# Designing a minibinder against Bm3R1

The target is the HTH-type transcriptional repressor Bm3R1 from Clostridia.

Target sequence: MNKEKQVEKRSSILEAAASIFSNKGYPNTKMQDIAEKAGIGKGTIYQYFKSKKHLFQQIIKEGIDLYTIGLKNEIKGYTGLEEILKKIVRFSFSFMEKHGGVLKIIASHHTLIDESMVKWIYDRKTKIINLLSKIIDESTEKIAQNAKDTNLAAYCFFGMMISVIEEKVFHNREFDVEEVSDQLVKIFLYGYM

Starting binder sequence: GLTPAEIIQIILDKQLEIFLEILEMAENGLLSKEETKAHKKVADKFFDAKEDFEDKVEAEEAQ

Modelled complex:
Amino acid sequence: MNKEKQVEKRSSILEAAASIFSNKGYPNTKMQDIAEKAGIGKGTIYQYFKSKKHLFQQIIKEGIDLYTIGLKNEIKGYTGLEEILKKIVRFSFSFMEKHGGVLKIIASHHTLIDESMVKWIYDRKTKIINLLSKIIDESTEKIAQNAKDTNLAAYCFFGMMISVIEEKVFHNREFDVEEVSDQLVKIFLYGYM
Amino acid sequence: GLTPAEIIQIILDKQLEIFLEILEMAENGLLSKEETKAHKKVADKFFDAKEDFEDKVEAEEAQ
């Protein structure tokens, strides 16, 4: 009924579902489990989410939106490219440590990501890359002078970062996050030595 | 053309809309207490059947 109460209830269901999915895995989770965790009736969940798959997909979309908002907030007020890139890497590691349980489910259940969601994820990635490209273009004359295609540079940086994060998340590789962040940014900015 | 599983999913989605509309009627006081209880019991069985079907389809897709 009340729009604010609907938003709060939707968020509560998403939080409960993310917790249950991370603990029990996707196939073993029933909508009843989520209802019990959220303290609501199963019919109430269906008022917000038409299926378990739809609910899981919404958790992913909310996670990507939270990442984007958090990323923008982390880089406010910084003007140095090296500082901004280190902030991006550190934030991304912290975010994935907190939220990576759902990503592991995607890796083992890739059919949960349908064609429309693939397109949605691609659109969001493009927005992040465009933000990064703009930051690179505005923040440093040295990198902009040597690499005219800042869009390509942004793709390369994002790809390097994601590859390292995947090692931590999917293979339980332990990193000194500060040291890895510094090295990754140095590799990107100054090349391999 | 649609596969039998796709046809069943369309039917399940339409039936879900109907059950939710009736639950909304109950919340708005348009059903007796006995009618509301009976509907919730039937709706709950429907929700379980819909989930079971969808779980089966998803498991087959994962193979």

All structures and binding outcomes here are computed predictions, and none has been measured.

## Ala62Glu

Would Ala62Glu be a step backward or forward for this binder? A long way backward, by prediction.

Ala62 sits near the end of the binder's second helix and has no lasting contact with the target. Yet with a larger, charged glutamate there, the binder cannot be placed reliably. The contacts do not explain why. The starting design remains the template, the best design so far, on which the next step is built.

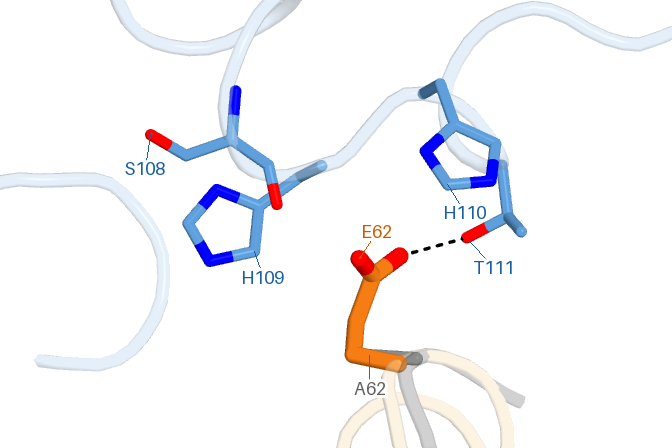
Ala62Glu near target His109 and Thr111, with the old side chain in gray, the new one in orange and target residues in blue. The close-ups each come from a single predicted structure, whose polar contacts are dashed; a bond that most other predictions lack is treated as absent in the text.

## Asp48Arg

Were the binder to carry Asp48Arg, how would it fare relative to the template? Likely far worse.

Asp48, on the second helix, forms a salt bridge with target Lys42. With arginine, no dependable binding arrangement emerges. The loss probably reflects the removal of a short acid well placed for that lysine, compounded here by setting one positive charge against another. Asp48 stays.

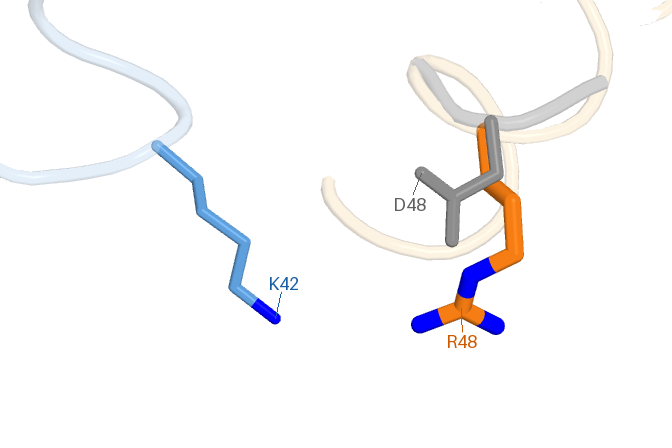
Asp48Arg beside target Lys42.

## Glu27His + Phe47Tyr + Lys50Val

How does Glu27His + Phe47Tyr + Lys50Val alter recognition of the target? Predicted recognition worsens sharply.

In the template, Glu27 on the first helix hydrogen-bonds to target Gln47. On the second helix, Phe47 rests against target Lys42, Gly43 and Tyr46, and the binder's Lys50 hydrogen-bonds to the backbone of the target's own Lys50. The variant has no clear position on the target. Valine's side chain cannot hydrogen-bond, which makes it a suspect, but three simultaneous substitutions do not let us assign blame. The set is dropped.

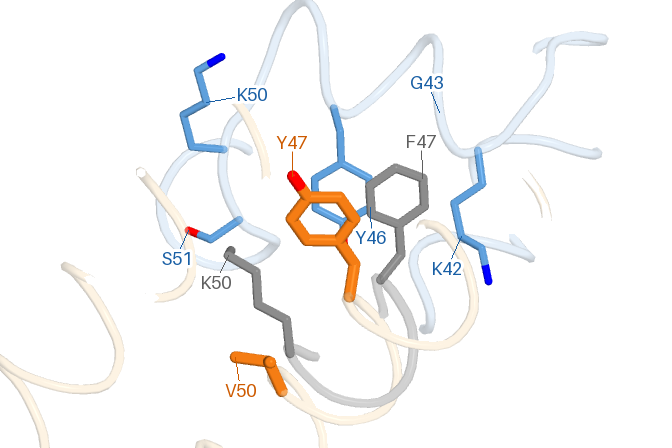
Phe47Tyr and Lys50Val, laid onto the template's pose, near target Lys42, Gly43, Tyr46 and Lys50.

## Asp48Glu

Which word fits the binding of the Asp48Glu variant, stronger or weaker? Weaker, and by a wide predicted margin.

Glutamate keeps the negative charge that pairs Asp48 with target Lys42 and adds just one methylene group. Even so, the model no longer settles on a complex. Charge alone is evidently not enough, and the site may need the shorter reach of aspartate. The template is unchanged.

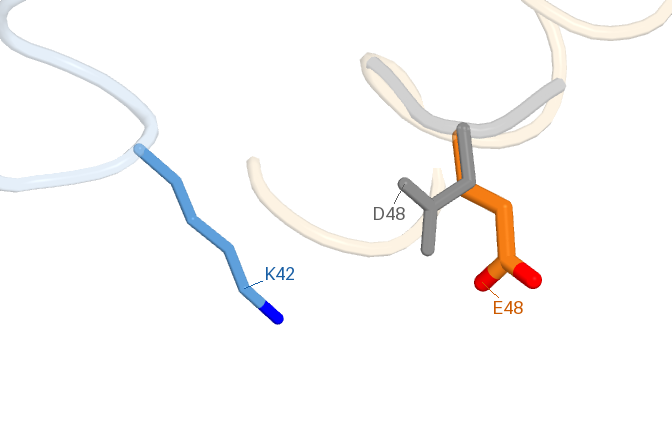
Asp48Glu beside target Lys42.

## Glu27Pro + Glu51Lys + Asp55Asn

Is Glu27Pro + Glu51Lys + Asp55Asn favourable or unfavourable for binding? Strongly unfavourable in the prediction.

Besides Glu27's bond to target Gln47, this step affects contacts from the second helix. Glu51 lies against target Lys30 and Met31 and hydrogen-bonds to the Met31 backbone, while Asp55 forms salt bridges with target Lys30 and Lys52.

The variant's placement is uncertain, and each substitution offers a possible cause. Proline can disrupt a helix, lysine brings positive charge to a positive patch, and asparagine cannot form salt bridges. None is kept.

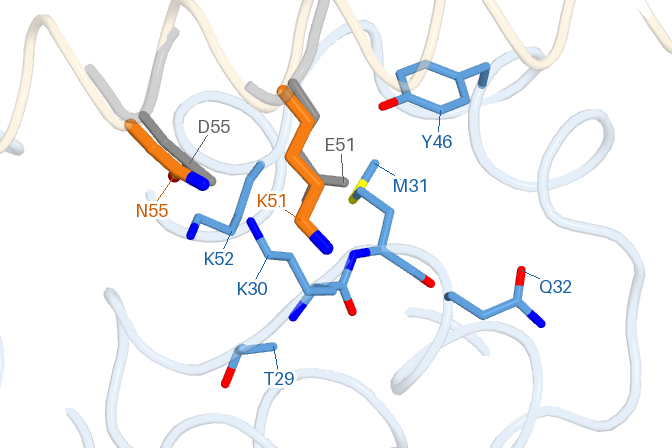
Glu51Lys and Asp55Asn, laid onto the template's pose, near target Lys30, Met31 and Lys52.

## Lys50Asn

Can Lys50Asn be regarded as beneficial for engaging the target? No, it is expected to be highly detrimental.

The binder's Lys50 reaches the backbone of target Lys50, which lies in a loop. Asparagine can also donate hydrogen bonds, but this variant yields no trustworthy complex. A reasonable inference is that the contact needs lysine's long, flexible side chain, so the template retains it.

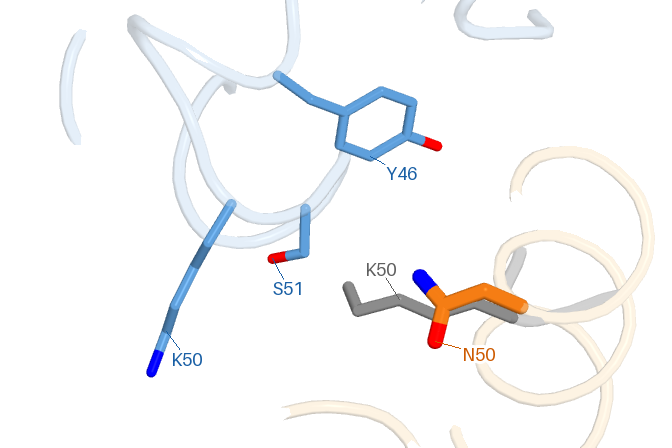
Lys50Asn near target Tyr46, Lys50 and Ser51.

## Glu27Tyr + Asp48Asn + Glu58Lys

Would Glu27Tyr + Asp48Asn + Glu58Lys move the binder backward or forward? Backward, with predicted binding much worse.

Three acids go at once: Glu27, which bonds to target Gln47; Asp48, which pairs with target Lys42; and Glu58, on the second helix, which both leans on and hydrogen-bonds to target Tyr26. The binder's position can no longer be resolved. Losing so much negative charge probably suits this lysine-rich surface poorly, though the individual effects cannot be separated. The template stands.

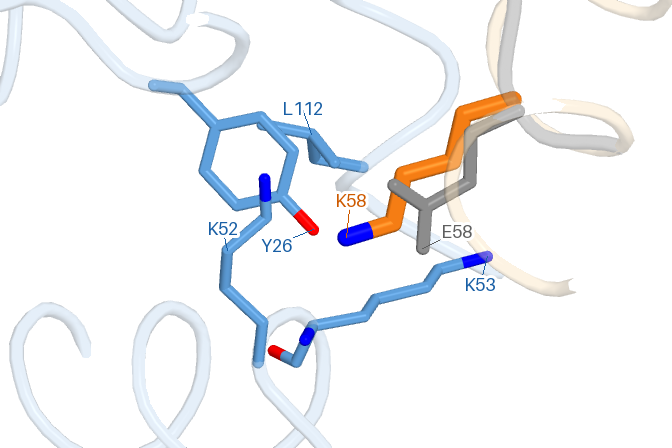
Glu58Lys, laid onto the template's pose, near target Tyr26, Lys52 and Lys53.

## Asp48Ser + Asp52His + Glu61Lys

With Asp48Ser + Asp52His + Glu61Lys, how would the binder compare with the template? It would likely do much worse.

All three sit on the second helix. Asp48 and Asp52 form salt bridges with target Lys42 and Lys30 respectively, whereas Glu61 only grazes target Thr111. No convincing complex is found for the variant. Since Asp48 has already proved sensitive on its own, its loss might be sufficient, and we learn little about the other two positions. All three substitutions are discarded.

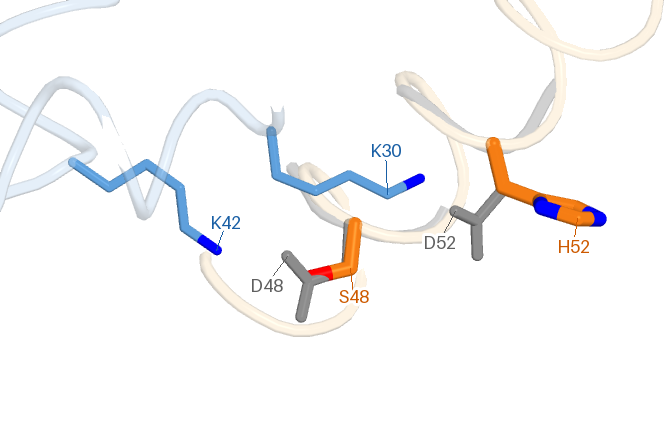
Asp52His and Asp48Ser, laid onto the template's pose, near target Lys30 and Lys42.

## Lys14Glu

What does Lys14Glu do to recognition of the target? Recognition is predicted to improve.

Position 14 is on the first helix, and neither lysine nor glutamate makes a steady target contact there, so direct contacts do not account for the gain. A more negative binder may be better attracted to the target's lysines, or the substitution may steady the binder's own fold. The Lys14Glu design becomes the template.

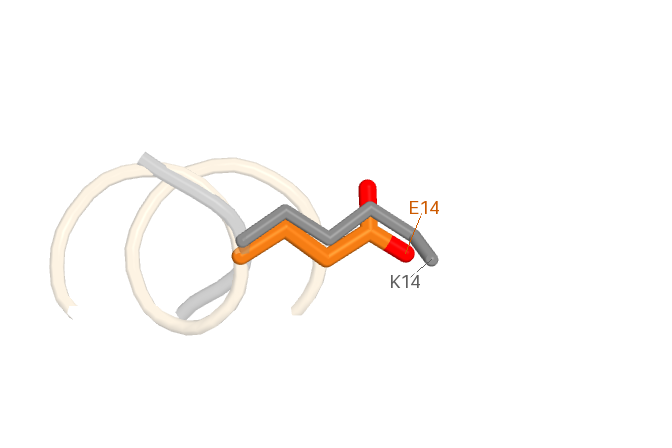
Lys14Glu, with no target residue close enough to be drawn.

## Asp52Asn

Does the Asp52Asn variant bind more strongly or more weakly? Neither; the two are predicted to be about equal.

Asp52 forms a salt bridge with target Lys30, while the similarly sized but neutral asparagine merely brushes that residue. Why might losing the bridge cost so little? In the template, Lys30 is also engaged by the binder's Glu51 and Asp55, which may make Asp52 partly redundant. With no gain to carry forward, the aspartate stays.

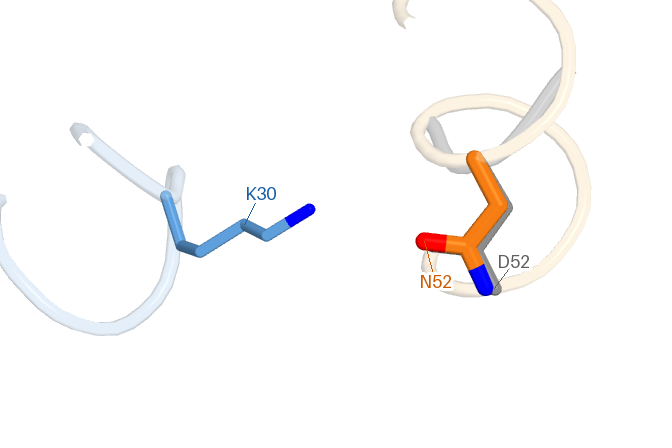
Asp52Asn beside target Lys30.

## Glu27Gln + Asp44Tyr + Glu51Leu

Should we call Glu27Gln + Asp44Tyr + Glu51Leu favourable or unfavourable? The prediction is heavily unfavourable.

Glu27 bonds to target Gln47, and Glu51 to the backbone of target Met31. Asp44, on the second helix, formed a salt bridge with target Lys42 in the starting design but makes only slight contact in this template.

The variant cannot be positioned with any certainty. Glutamine can still hydrogen-bond and leucine's side chain cannot, so position 51 is a plausible culprit, although the bulky Tyr44 and the loss of charge may also matter. The template keeps all three acids.

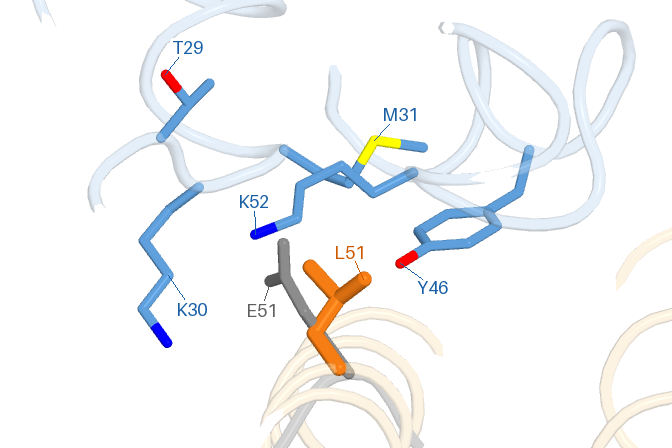
Glu51Leu, laid onto the template's pose, near target Lys30, Met31 and Tyr46.

## Phe47Tyr

Can Phe47Tyr be counted as beneficial for engaging the target? Yes, the model finds it beneficial.

Tyrosine sits against the same target residues as phenylalanine did: Lys42, Gly43 and Tyr46. Glycine has no side chain, which leaves room for a flat ring to approach the target helix. In addition, Leu23 on the binder's first helix now nestles against target Gly43 and Gln47.

The added hydroxyl gains no evident hydrogen bond to the target, so the benefit may come from a small adjustment in how the helices seat. This result also suggests that Tyr47 was not the problem in its earlier combination, though the template then differed. Phe47Tyr joins Lys14Glu in the template.

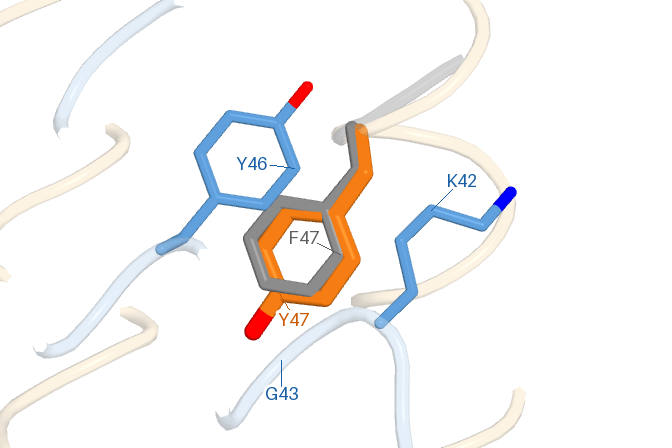
Phe47Tyr against target Lys42, Gly43 and Tyr46.

## Gly1Met + Ile11Lys + Ala62Glu

Would Gly1Met + Ile11Lys + Ala62Glu be a step backward or forward? A step forward for predicted binding.

Position 1, at the binder's N-terminus, and position 11, on the first helix, have no lasting target contact before or after. Glu62 lightly touches target His109 and Thr111, where alanine had no steady partner. Such slight contact does not explain the gain, and no single substitution can take the credit.

Recall that Ala62Glu alone was very damaging in the starting design. Its effect apparently depends on the surrounding sequence. All three substitutions enter the template.

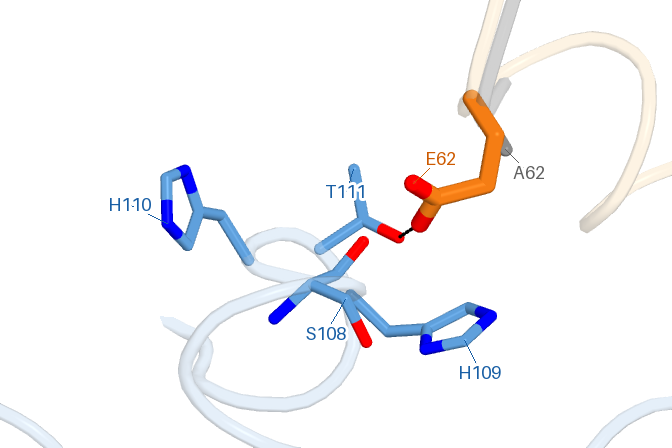
Ala62Glu near target His109 and Thr111.

## Lys50His

If the binder carried Lys50His, how would it fare against the template? Far worse, according to the model.

The hydrogen bond from the binder's Lys50 to the backbone of target Lys50 gives way to a glancing contact from histidine. The binder's Leu20, on the first helix, also loses its packing against target Gln47, so the disturbance extends beyond the substituted site. Histidine, like asparagine and valine, is shorter than lysine and lacks its terminal amine, which supports the idea that reach matters here. Lys50 is retained.

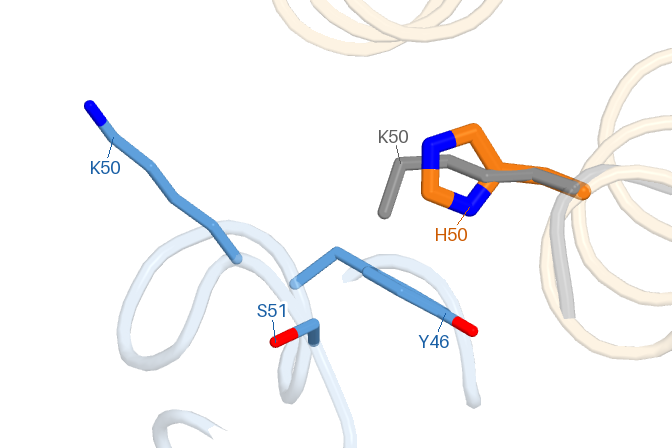
Lys50His near target Tyr46, Lys50 and Ser51.

## Glu51Arg

How does Glu51Arg change the way the binder recognises the target? Computed recognition deteriorates severely.

Glu51 fits against target Lys30 and Met31 and probably accepts its hydrogen bond from the Met31 backbone amide. Arginine's side chain is a donor and brings positive charge close to Lys30, and the variant finds no reliable binding position. Lysine and leucine, tried here in combinations, cannot accept that bond either, so all three results fit a need for an acceptor. The template keeps Glu51.

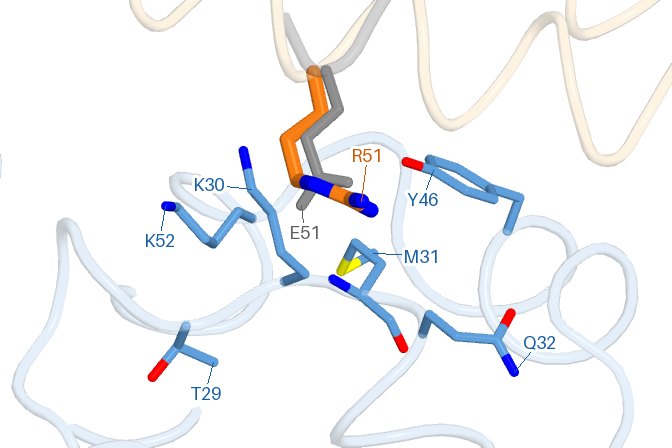
Glu51Arg, laid onto the template's pose, near target Lys30, Met31 and Lys52.

## The resulting design

The best design carries Gly1Met + Ile11Lys + Lys14Glu + Phe47Tyr + Ala62Glu. Its interface is modelled with confidence, and its predicted binding is far better than that of the starting design.

Final binder sequence: MLTPAEIIQIKLDEQLEIFLEILEMAENGLLSKEETKAHKKVADKFYDAKEDFEDKVEAEEEQ

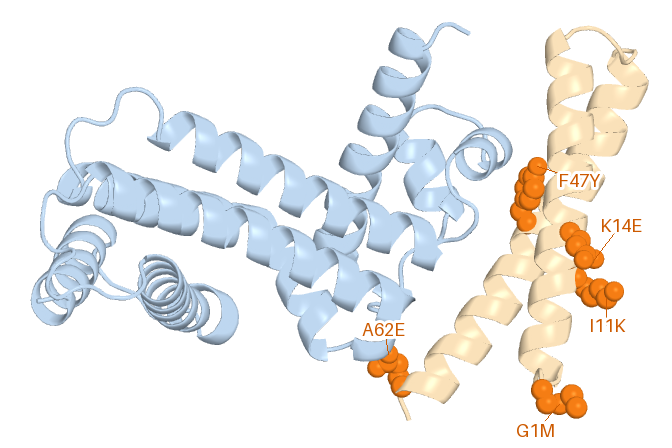
The whole final complex, with the target in pale blue, the binder in pale orange and the side chains that differ from the start as orange spheres.

## What does this target want from a binder?

The predictions favor an aromatic ring at binder position 47, tyrosine over phenylalanine, against target Lys42, Gly43 and Tyr46. Beside it, the binder's Leu16, Leu20 and Leu23, never substituted here, together cover target Gly43, Tyr46, Gln47 and Lys50.

Around this core, they favor three particular side chains on the binder: a short acid, Asp48, for target Lys42; a long donor, Lys50, for the target's Lys50 backbone; and an acceptor, Glu51, for the target's Met31 backbone.

The binder's Glu27, Asp55 and Glu58 complete the interface, meeting target Gln47, the Lys30 and Lys52 pair, and Tyr26 respectively. They seem worth keeping, but were changed only in combinations. Binder position 52 tolerates asparagine, and glutamate is favored over lysine at position 14, away from the contact surface.

The predictions argue against positive charge at binder positions 48 and 51, shorter side chains at 50, and removing several interface acids at once. Even a conservative substitution deserves caution, since a single extra methylene at position 48 is enough to undo the modelled complex.